# Exploring a minibinder for SpoVG

The target is SpoVG, a putative bacterial septation protein. Its binding site combines strand residues with neighboring loops, offering charged side chains, hydrophobic patches and backbone groups available for hydrogen bonding.

Target sequence: MKITDVKVFLRESNQLKAFVNIVIDDAFIIRNIKVIEGENGLFIAMPSRRLSSGEYRDIAHPINTETRNYIEQTIIEKYKEVLKEALDAAESSEEAKHSYDEEE

The starting design is a largely helical minibinder of 88 residues: ESAAERYHRLYERAAEEDDEDGRNRLRDLVRRQSPEVTVAWAERFLASWLGREESWVDDAWNAYDAADNAGSAGKEIADRFLAILQGQ

The predicted pose of the binder on its target:
């Protein structure tokens, strides 16, 4: 099993850092994976439903530790790349914005 | 009808129709509103979300995100979402 695409949709809240979609073997997509800031660093949460009983059920999840670690590491590494790119772009935009503000 | 009531009603319609794109658009629109509108919407959303037989956890995380971005006005409702989402 191989992750063949990762798309990260950044969020700006304190705990929710991103929604992520992954494509497996160019053939299967899992949407709405979350990147969450916990007390011990970033972790992911799979898409899930809440039942009226209060029970939470993942609609998709890894069934072994090796796969769980692979998915999590791949997503978190991509999240950090996308975050760095967004911060770099914001810095460039801020510089351009300051130049524009001195017009006319 | 308040803006928060209108957004909640439209959100419920999209959820009923299983319209994920509609739900996403409404979440983005709510985030652009005043803190007061965002908080009022988030409170209505949470009550409705908890009352359903079954609901998307992802939608509650997005409502948390909107409330958390409302600054100090949204802190109380954002903390309520976190308590629920983190099993508290």
């Amino acid at each position: 099993m191989k992750i063949t695409d990762v798309k990260v949709f950044l969020r700006e809240s304190n705990q929710l850092k991103a929604f992520v979609n992954i494509v497996i073997d160019d053939a299967f997509i899992i949407r709405n994976i979350k990147v969450i800031e916990g007390e011990n660093g970033l972790f992911i949460a799979m898409p899930s439903r809440r039942l009226s009983s209060g029970e939470y059920r993942d609609i998709a999840h890894p069934i072994n530790t090796e796969t769980r670690n692979y998915i999590e590491q791949t997503i978190i590494e991509k999240y950090k790349e996308v975050l760095k790119e967004a911060l770099d772009a914001a810095e460039s935009s801020e510089e351009a914005k300051h130049s524009y503000d001195e017009e006319e | 009808e308040s803006a928060a009531e209108r957004y909640h009603r439209l959100y419920e319609r999209a959820a009923e129709e299983d319209d994920e794109d509609g739900r996403n658009r409404l979440r983005d629109l709510v985030r652009r509103q005043s803190p007061e509108v965002t908080v009022a919407w988030a409170e209505r959303f949470l009550a409705s979300w908890l009352g359903r037989e079954e609901s998307w956890v992802d939608d509650a995380w997005n409502a948390y995100d909107a409330a958390d971005n409302a600054g100090s006005a949204g802190k109380e409702i954002a903390d309520r979402f976190l308590a629920i989402l983190q099993g508290q």

Every structure and outcome here comes from computation, not from measurement. Each mutant is compared with the parent sequence, the best design up to that point. Substitutions are always in the binder, and residues belong to the binder unless marked as the target's.

## Asn62Ile

What happens when a polar residue in helix 4 becomes hydrophobic? Predicted binding is about the same, and the parent sequence stays. Both Asn62 and Ile62 rest against target Phe19. Isoleucine might seem the natural partner for an aromatic ring, but it finds no additional target residue to touch.

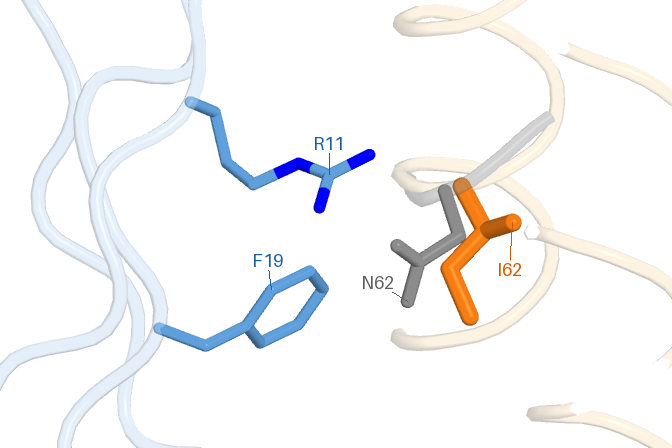
Asn62Ile near target Arg11 and Phe19, with the old side chain gray, the new one orange and target residues blue, as in all close-ups. Throughout, dashed lines are the polar contacts of just the one model drawn; the text follows the consensus of the predictions, so the two can differ.

## Ala63Val/Asp68Glu

How does helix 4 respond to two slightly larger side chains? The mutant is a poorer predicted binder and is set aside. Position 63 has no steady target contact in either form. Glu68 still hydrogen-bonds to target Asn14 and adds a bond to target Ser13, but Tyr64 and Asp65 lose their hydrogen bonds to the same loop. The longer acid may disturb its neighbors' fit, although valine, a poorer helix former than alanine, could also contribute.

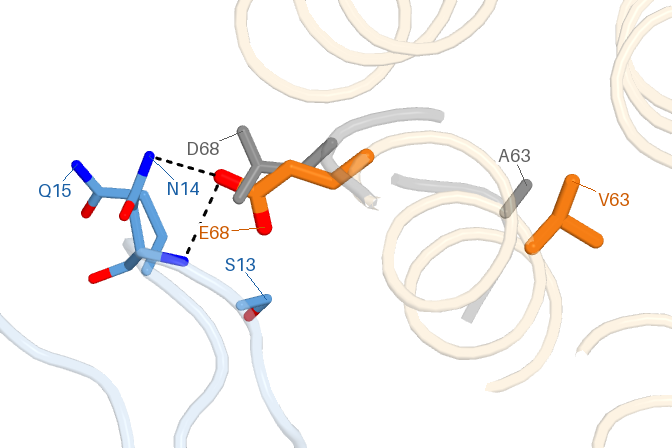
Ala63Val/Asp68Glu with target Ser13, Asn14 and Gln15.

## Val57Ile/Asp68Thr

What do isoleucine and threonine do at these helix 4 positions? The pair is predicted to bind more weakly and is dropped. Ile57 keeps valine's backbone hydrogen bond to target Ser48 and the same surrounding contacts. Thr68 still touches target Ser13 but lacks aspartate's hydrogen bonds to target Asn14, and those made by Tyr64 and Asp65 to this loop also suffer. The contacts point toward position 68, without separating the two substitutions.

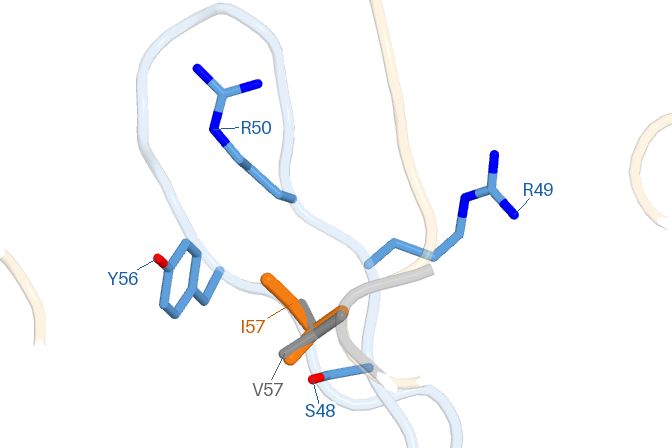
Val57Ile among target Ser48, Arg49, Arg50 and Tyr56.

## Arg31Asp/Tyr64His

What follows from reversing a charge in helix 2 and shrinking a ring in helix 4? This mutant is expected to be a much weaker binder and is discarded. It cannot be placed reliably on the target, so its contacts are unknown. In the parent, Arg31 lies near the like-charged target Arg11, while Tyr64 covers target Ser13, Gln15 and Leu16 and hydrogen-bonds to the backbone of that glutamine. Histidine may be too small to fill this role, outweighing any relief of repulsion.

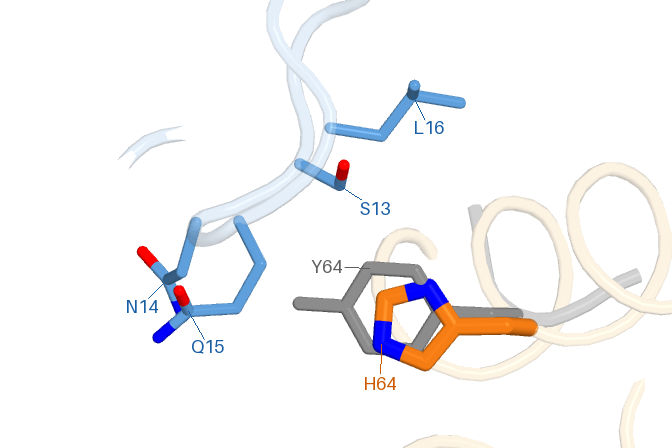
Tyr64His, laid onto the parent's pose, beside target Ser13, Asn14, Gln15 and Leu16.

## Asn24Phe/Ser55Ala

How does the design fare with two polar residues made nonpolar? The mutant is a better predicted binder and becomes the parent sequence. In helix 2, Phe24 reaches target Asn32, whereas asparagine had no steady partner. In the binder's strand, Ala55 preserves serine's backbone pairing with target Arg50, and nearby Trp49 and Arg52 gain backbone hydrogen bonds to that arginine. Either the added aromatic surface or a better-seated strand could account for the gain.

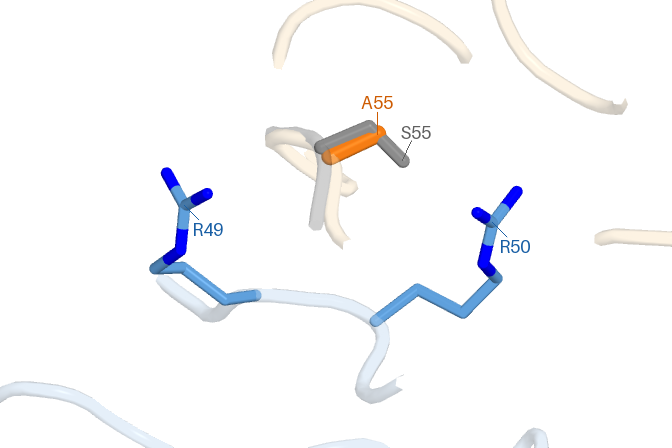
Ser55Ala beside target Arg49 and Arg50.

## Asp68Ser/Leu85Gly

What is the effect of trimming side chains in helices 4 and 5? The change is predicted to destabilize the complex greatly, so the parent is retained. No dependable binding arrangement emerges. Asp68 had hydrogen-bonded to target Asn14, while Leu85 only grazed target Tyr56. Serine may fail to hold the target loop, and flexible glycine may loosen helix 5.

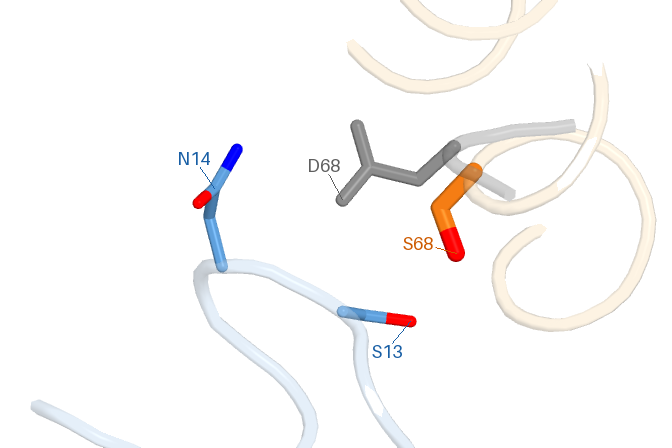
Asp68Ser, laid onto the parent's pose, near target Ser13 and Asn14.

## Arg27Phe

What happens when an arginine in helix 2 gives way to an aromatic ring? The mutant is predicted to bind much more tightly and becomes the parent, carrying Asn24Phe/Ser55Ala with it. Arg27 only brushed target Phe19, and Phe27 has no steady target contact at all. Elsewhere, Asp65 trades a salt bridge with target Arg11 for contact with target Ser13, including a hydrogen bond to its backbone, and Asp58 leaves target Asn32.

These shifts do not explain so large a gain. Removing positive charge near an arginine-rich site, or improving the binder's internal packing, might play a part.

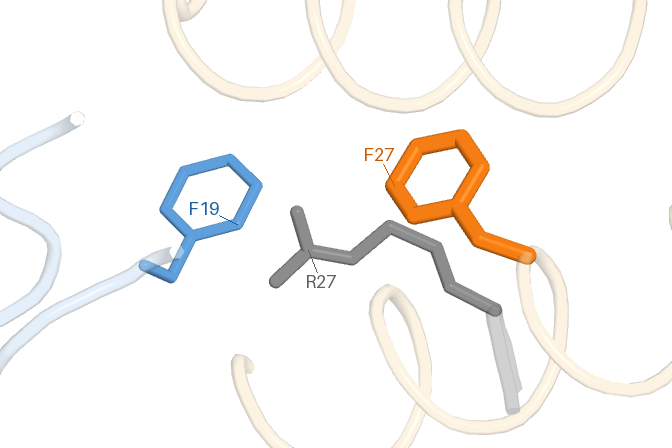
Arg27Phe near target Phe19.

## Arg31Glu/Tyr64Asn

How does an acid at position 31 fare alongside an amide at 64? The result is a far poorer predicted binder, which is not kept. Glu31 loses arginine's contact with target Arg11 and forms no salt bridge in its place. Asn64 only skims target Ser13, giving up tyrosine's broad coverage of the loop. Asp65 and Asp68 also lose hydrogen bonds there, suggesting that the ring helps position its neighbors.

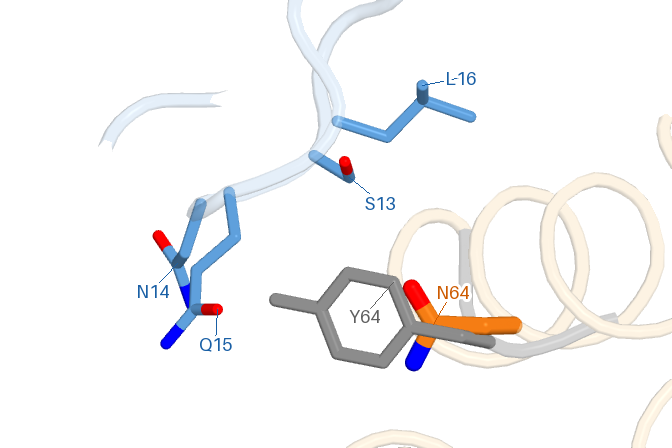
Tyr64Asn with target Ser13, Asn14, Gln15 and Leu16.

## Glu20Gln/Trp56Leu

What comes of neutralizing an acid in helix 2 and shrinking a tryptophan in the strand? The mutant is expected to be a weaker binder, and the parent stands. Gln20 keeps the hydrogen bond to target Asn32 but loses glutamate's salt bridge with target Arg31. Leu56 touches only target Arg49, whereas tryptophan also reached target Ser48 and Ile59. Lost charge pairing and lost surface are both plausible causes.

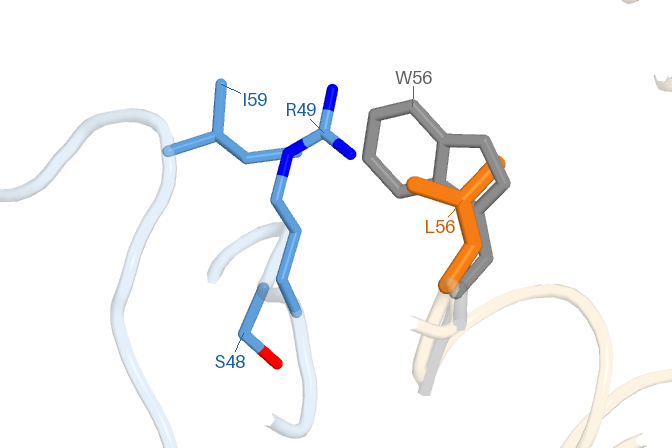
Trp56Leu beside target Ser48, Arg49 and Ile59.

## Ala55Gly/Asp58Leu

What if glycine enters the strand and leucine enters helix 4? Together they are predicted to bind much more weakly, and neither is carried forward. Gly55 maintains the backbone pairing with target Arg50. Leu58 touches target Phe19 and Asn32 but gives up aspartate's salt bridge with target Lys34 and its contact with target Pro47. Leaving that lysine beside a hydrophobic group is a likely cost, though this mutant alone cannot clear the glycine.

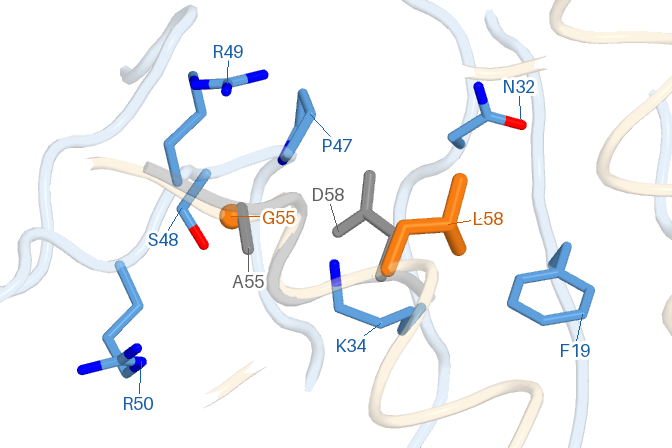
Ala55Gly/Asp58Leu with target Phe19, Asn32, Lys34, Pro47, Ser48, Arg49 and Arg50.

## Arg31Asn

What does a neutral residue at position 31 do by itself? Predicted binding hardly moves, so Arg31 stays. Asparagine removes both the like-charge encounter and the contact with target Arg11. These effects may cancel, or both may be minor. The result casts suspicion on position 64 in the earlier paired mutants, although those placed acids at 31.

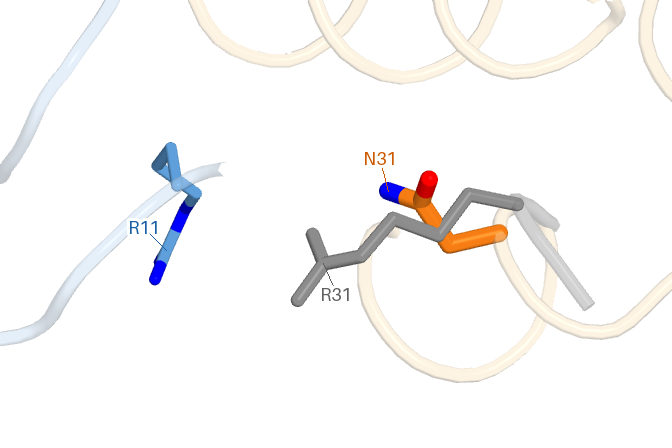
Arg31Asn near target Arg11.

## Tyr64Asp

How does the design respond to aspartate at position 64 alone? The substitution is predicted to destabilize the complex severely and is rejected. Asp64 makes only glancing contact with target Ser13, losing tyrosine's hold on target Gln15 and Leu16. Asp65 again loses a hydrogen bond to target Ser13, as does Asp68 to target Asn14. This isolates the position's importance and, with the histidine and asparagine mutants, suggests that the loop needs a large ring to lie against.

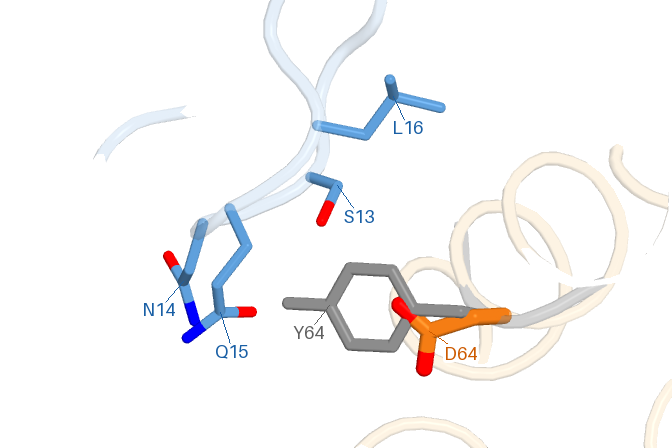
Tyr64Asp beside target Ser13, Asn14, Gln15 and Leu16.

## Ala55Gly

What does the strand glycine do on its own? The mutant is expected to bind about as well as the parent, which keeps Ala55. Backbone pairing with target Arg50 persists, as it needs no side chain. Asp58Leu therefore probably caused the large loss when the two were combined.

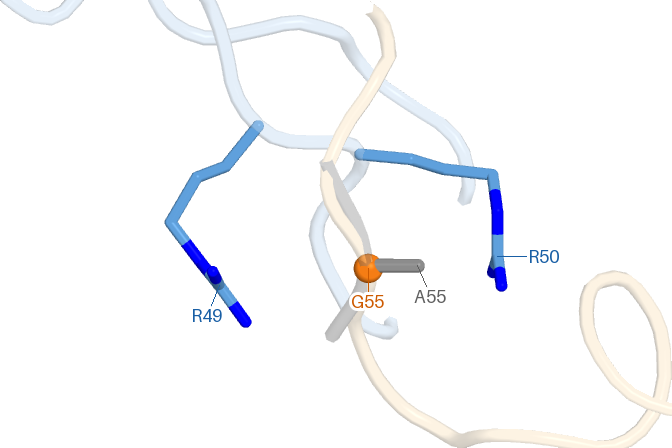
Ala55Gly next to target Arg49 and Arg50.

## Phe24Asn/Thr38Val

What happens when asparagine returns to position 24 and valine enters helix 3? There is little predicted difference, and the parent is unchanged. Asn24 lacks phenylalanine's contacts with target Phe19 and Asn32, while position 38 has no steady target partner either way. Asp65 shifts back toward target Arg11. Phe24 thus seems dispensable with Phe27 present, unless Val38 compensates, and cannot safely take credit for the earlier gain.

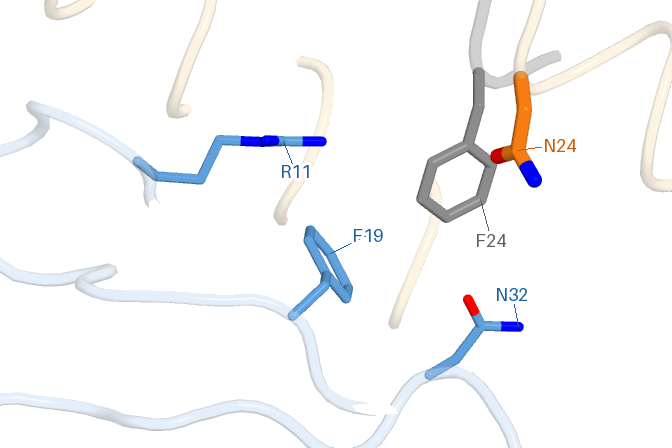
Phe24Asn near target Arg11, Phe19 and Asn32.

## Glu54Arg/Gln86Met

How does a charge reversal in the strand combine with methionine in helix 5? This mutant is a poorer predicted binder and is left behind. Arg54 still touches target Leu51, but glutamate's salt bridge with target Arg49 becomes a meeting of like charges. Met86 settles against target Ile36 and Phe43, where glutamine had only faint contacts nearby. Repulsion may outweigh the new hydrophobic contact, though neither substitution is tested alone.

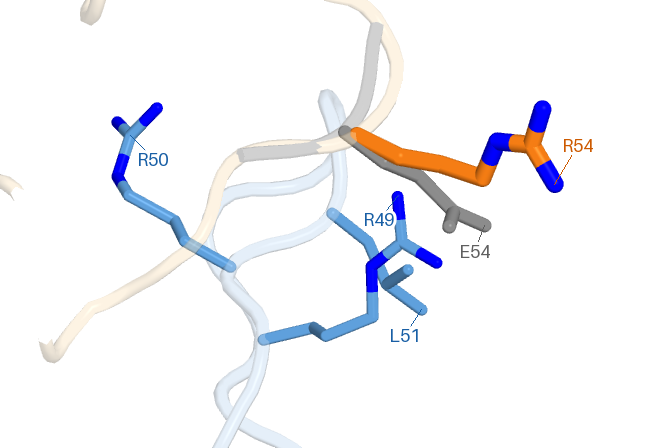
Glu54Arg with target Arg49, Arg50 and Leu51.

## Leu85Asp

What is the effect of an acid at position 85 in helix 5? Predicted binding is essentially level, so Leu85 remains. Both side chains only graze target Tyr56. Leucine's bulk appears unnecessary, which makes Asp68Ser the likelier cause of the loss in Asp68Ser/Leu85Gly, although glycine could disturb a helix in ways aspartate does not.

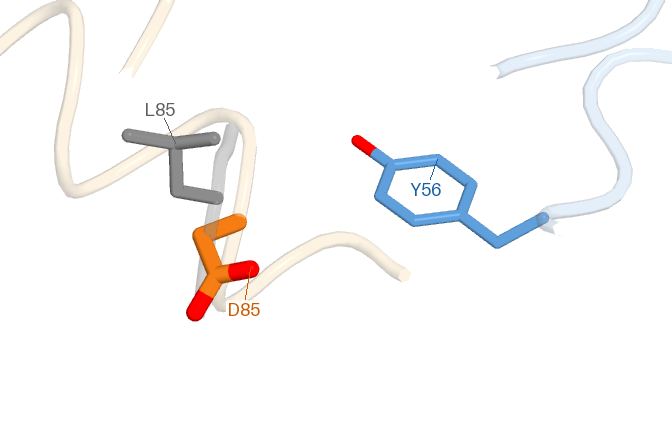
Leu85Asp near target Tyr56.

## Asn69Tyr

What does a large aromatic residue do at position 69 in helix 4? It is predicted to bind more weakly and is not adopted. Asn69 lightly touches target Glu12 and Ser13, while Tyr69 brushes only the glutamate. The ring finds no substantial new partner, and so small a change in contacts leaves the loss unexplained.

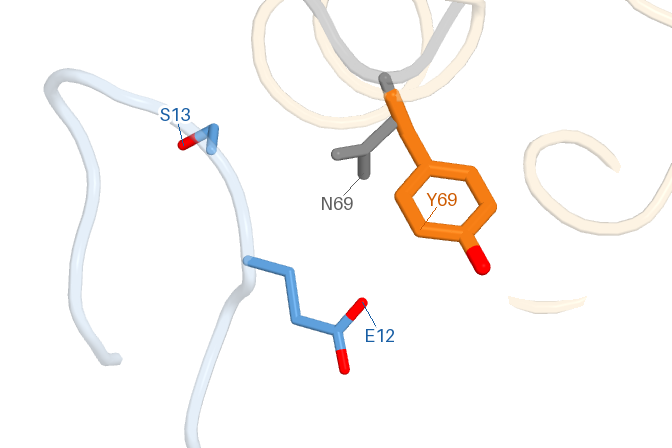
Asn69Tyr beside target Glu12 and Ser13.

## The resulting design

The best design overall carries Asn24Phe/Arg27Phe/Ser55Ala. It is a far better predicted binder than the starting design, with a confidently modelled interface.

Its sequence is: ESAAERYHRLYERAAEEDDEDGRFRLFDLVRRQSPEVTVAWAERFLASWLGREEAWVDDAWNAYDAADNAGSAGKEIADRFLAILQGQ

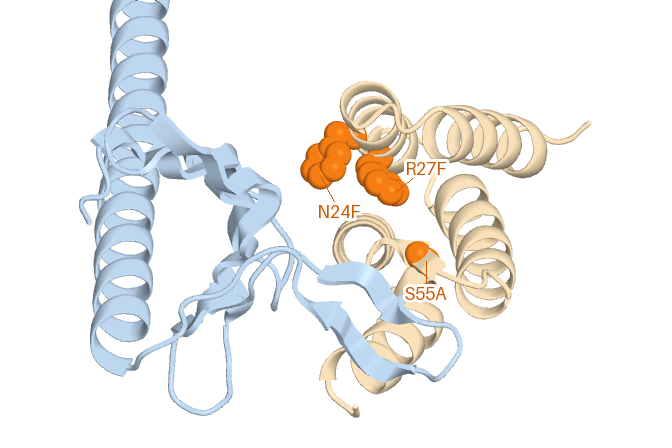
The whole final complex, with the target pale blue, the binder pale orange and side chains that differ from the start as orange spheres.

## What this target wants from a binder

The predictions favor a helix 4 that holds the target's Ser13 to Leu16 loop with a large aromatic residue, Tyr64, supported by the short acids Asp65 and Asp68. Every mutant altering position 64 or 68 is a poorer predicted binder, though 68 is never changed alone. The same helix appears to need an acid at 58 for target Lys34. Trp61 lies against target Leu16, Lys34 and Ile36 but is untested.

Along the target's Ser48 to Ser52 stretch, the models rely on backbone pairing from positions 53, 55 and 57, with a small residue sufficient at 55. Paired substitutions suggest keeping a broad ring at 56 and acids at 54 and 20, facing target Arg49 and Arg31 respectively. Phenylalanine is strongly favored over arginine at 27, despite making no steady contact.

Positions 31, 62 and 85 each tolerate a quite different side chain. The predictions argue against shrinking Tyr64, replacing Asp58 with a hydrophobic residue, placing tyrosine at 69 and, more tentatively, putting positive charge at 54.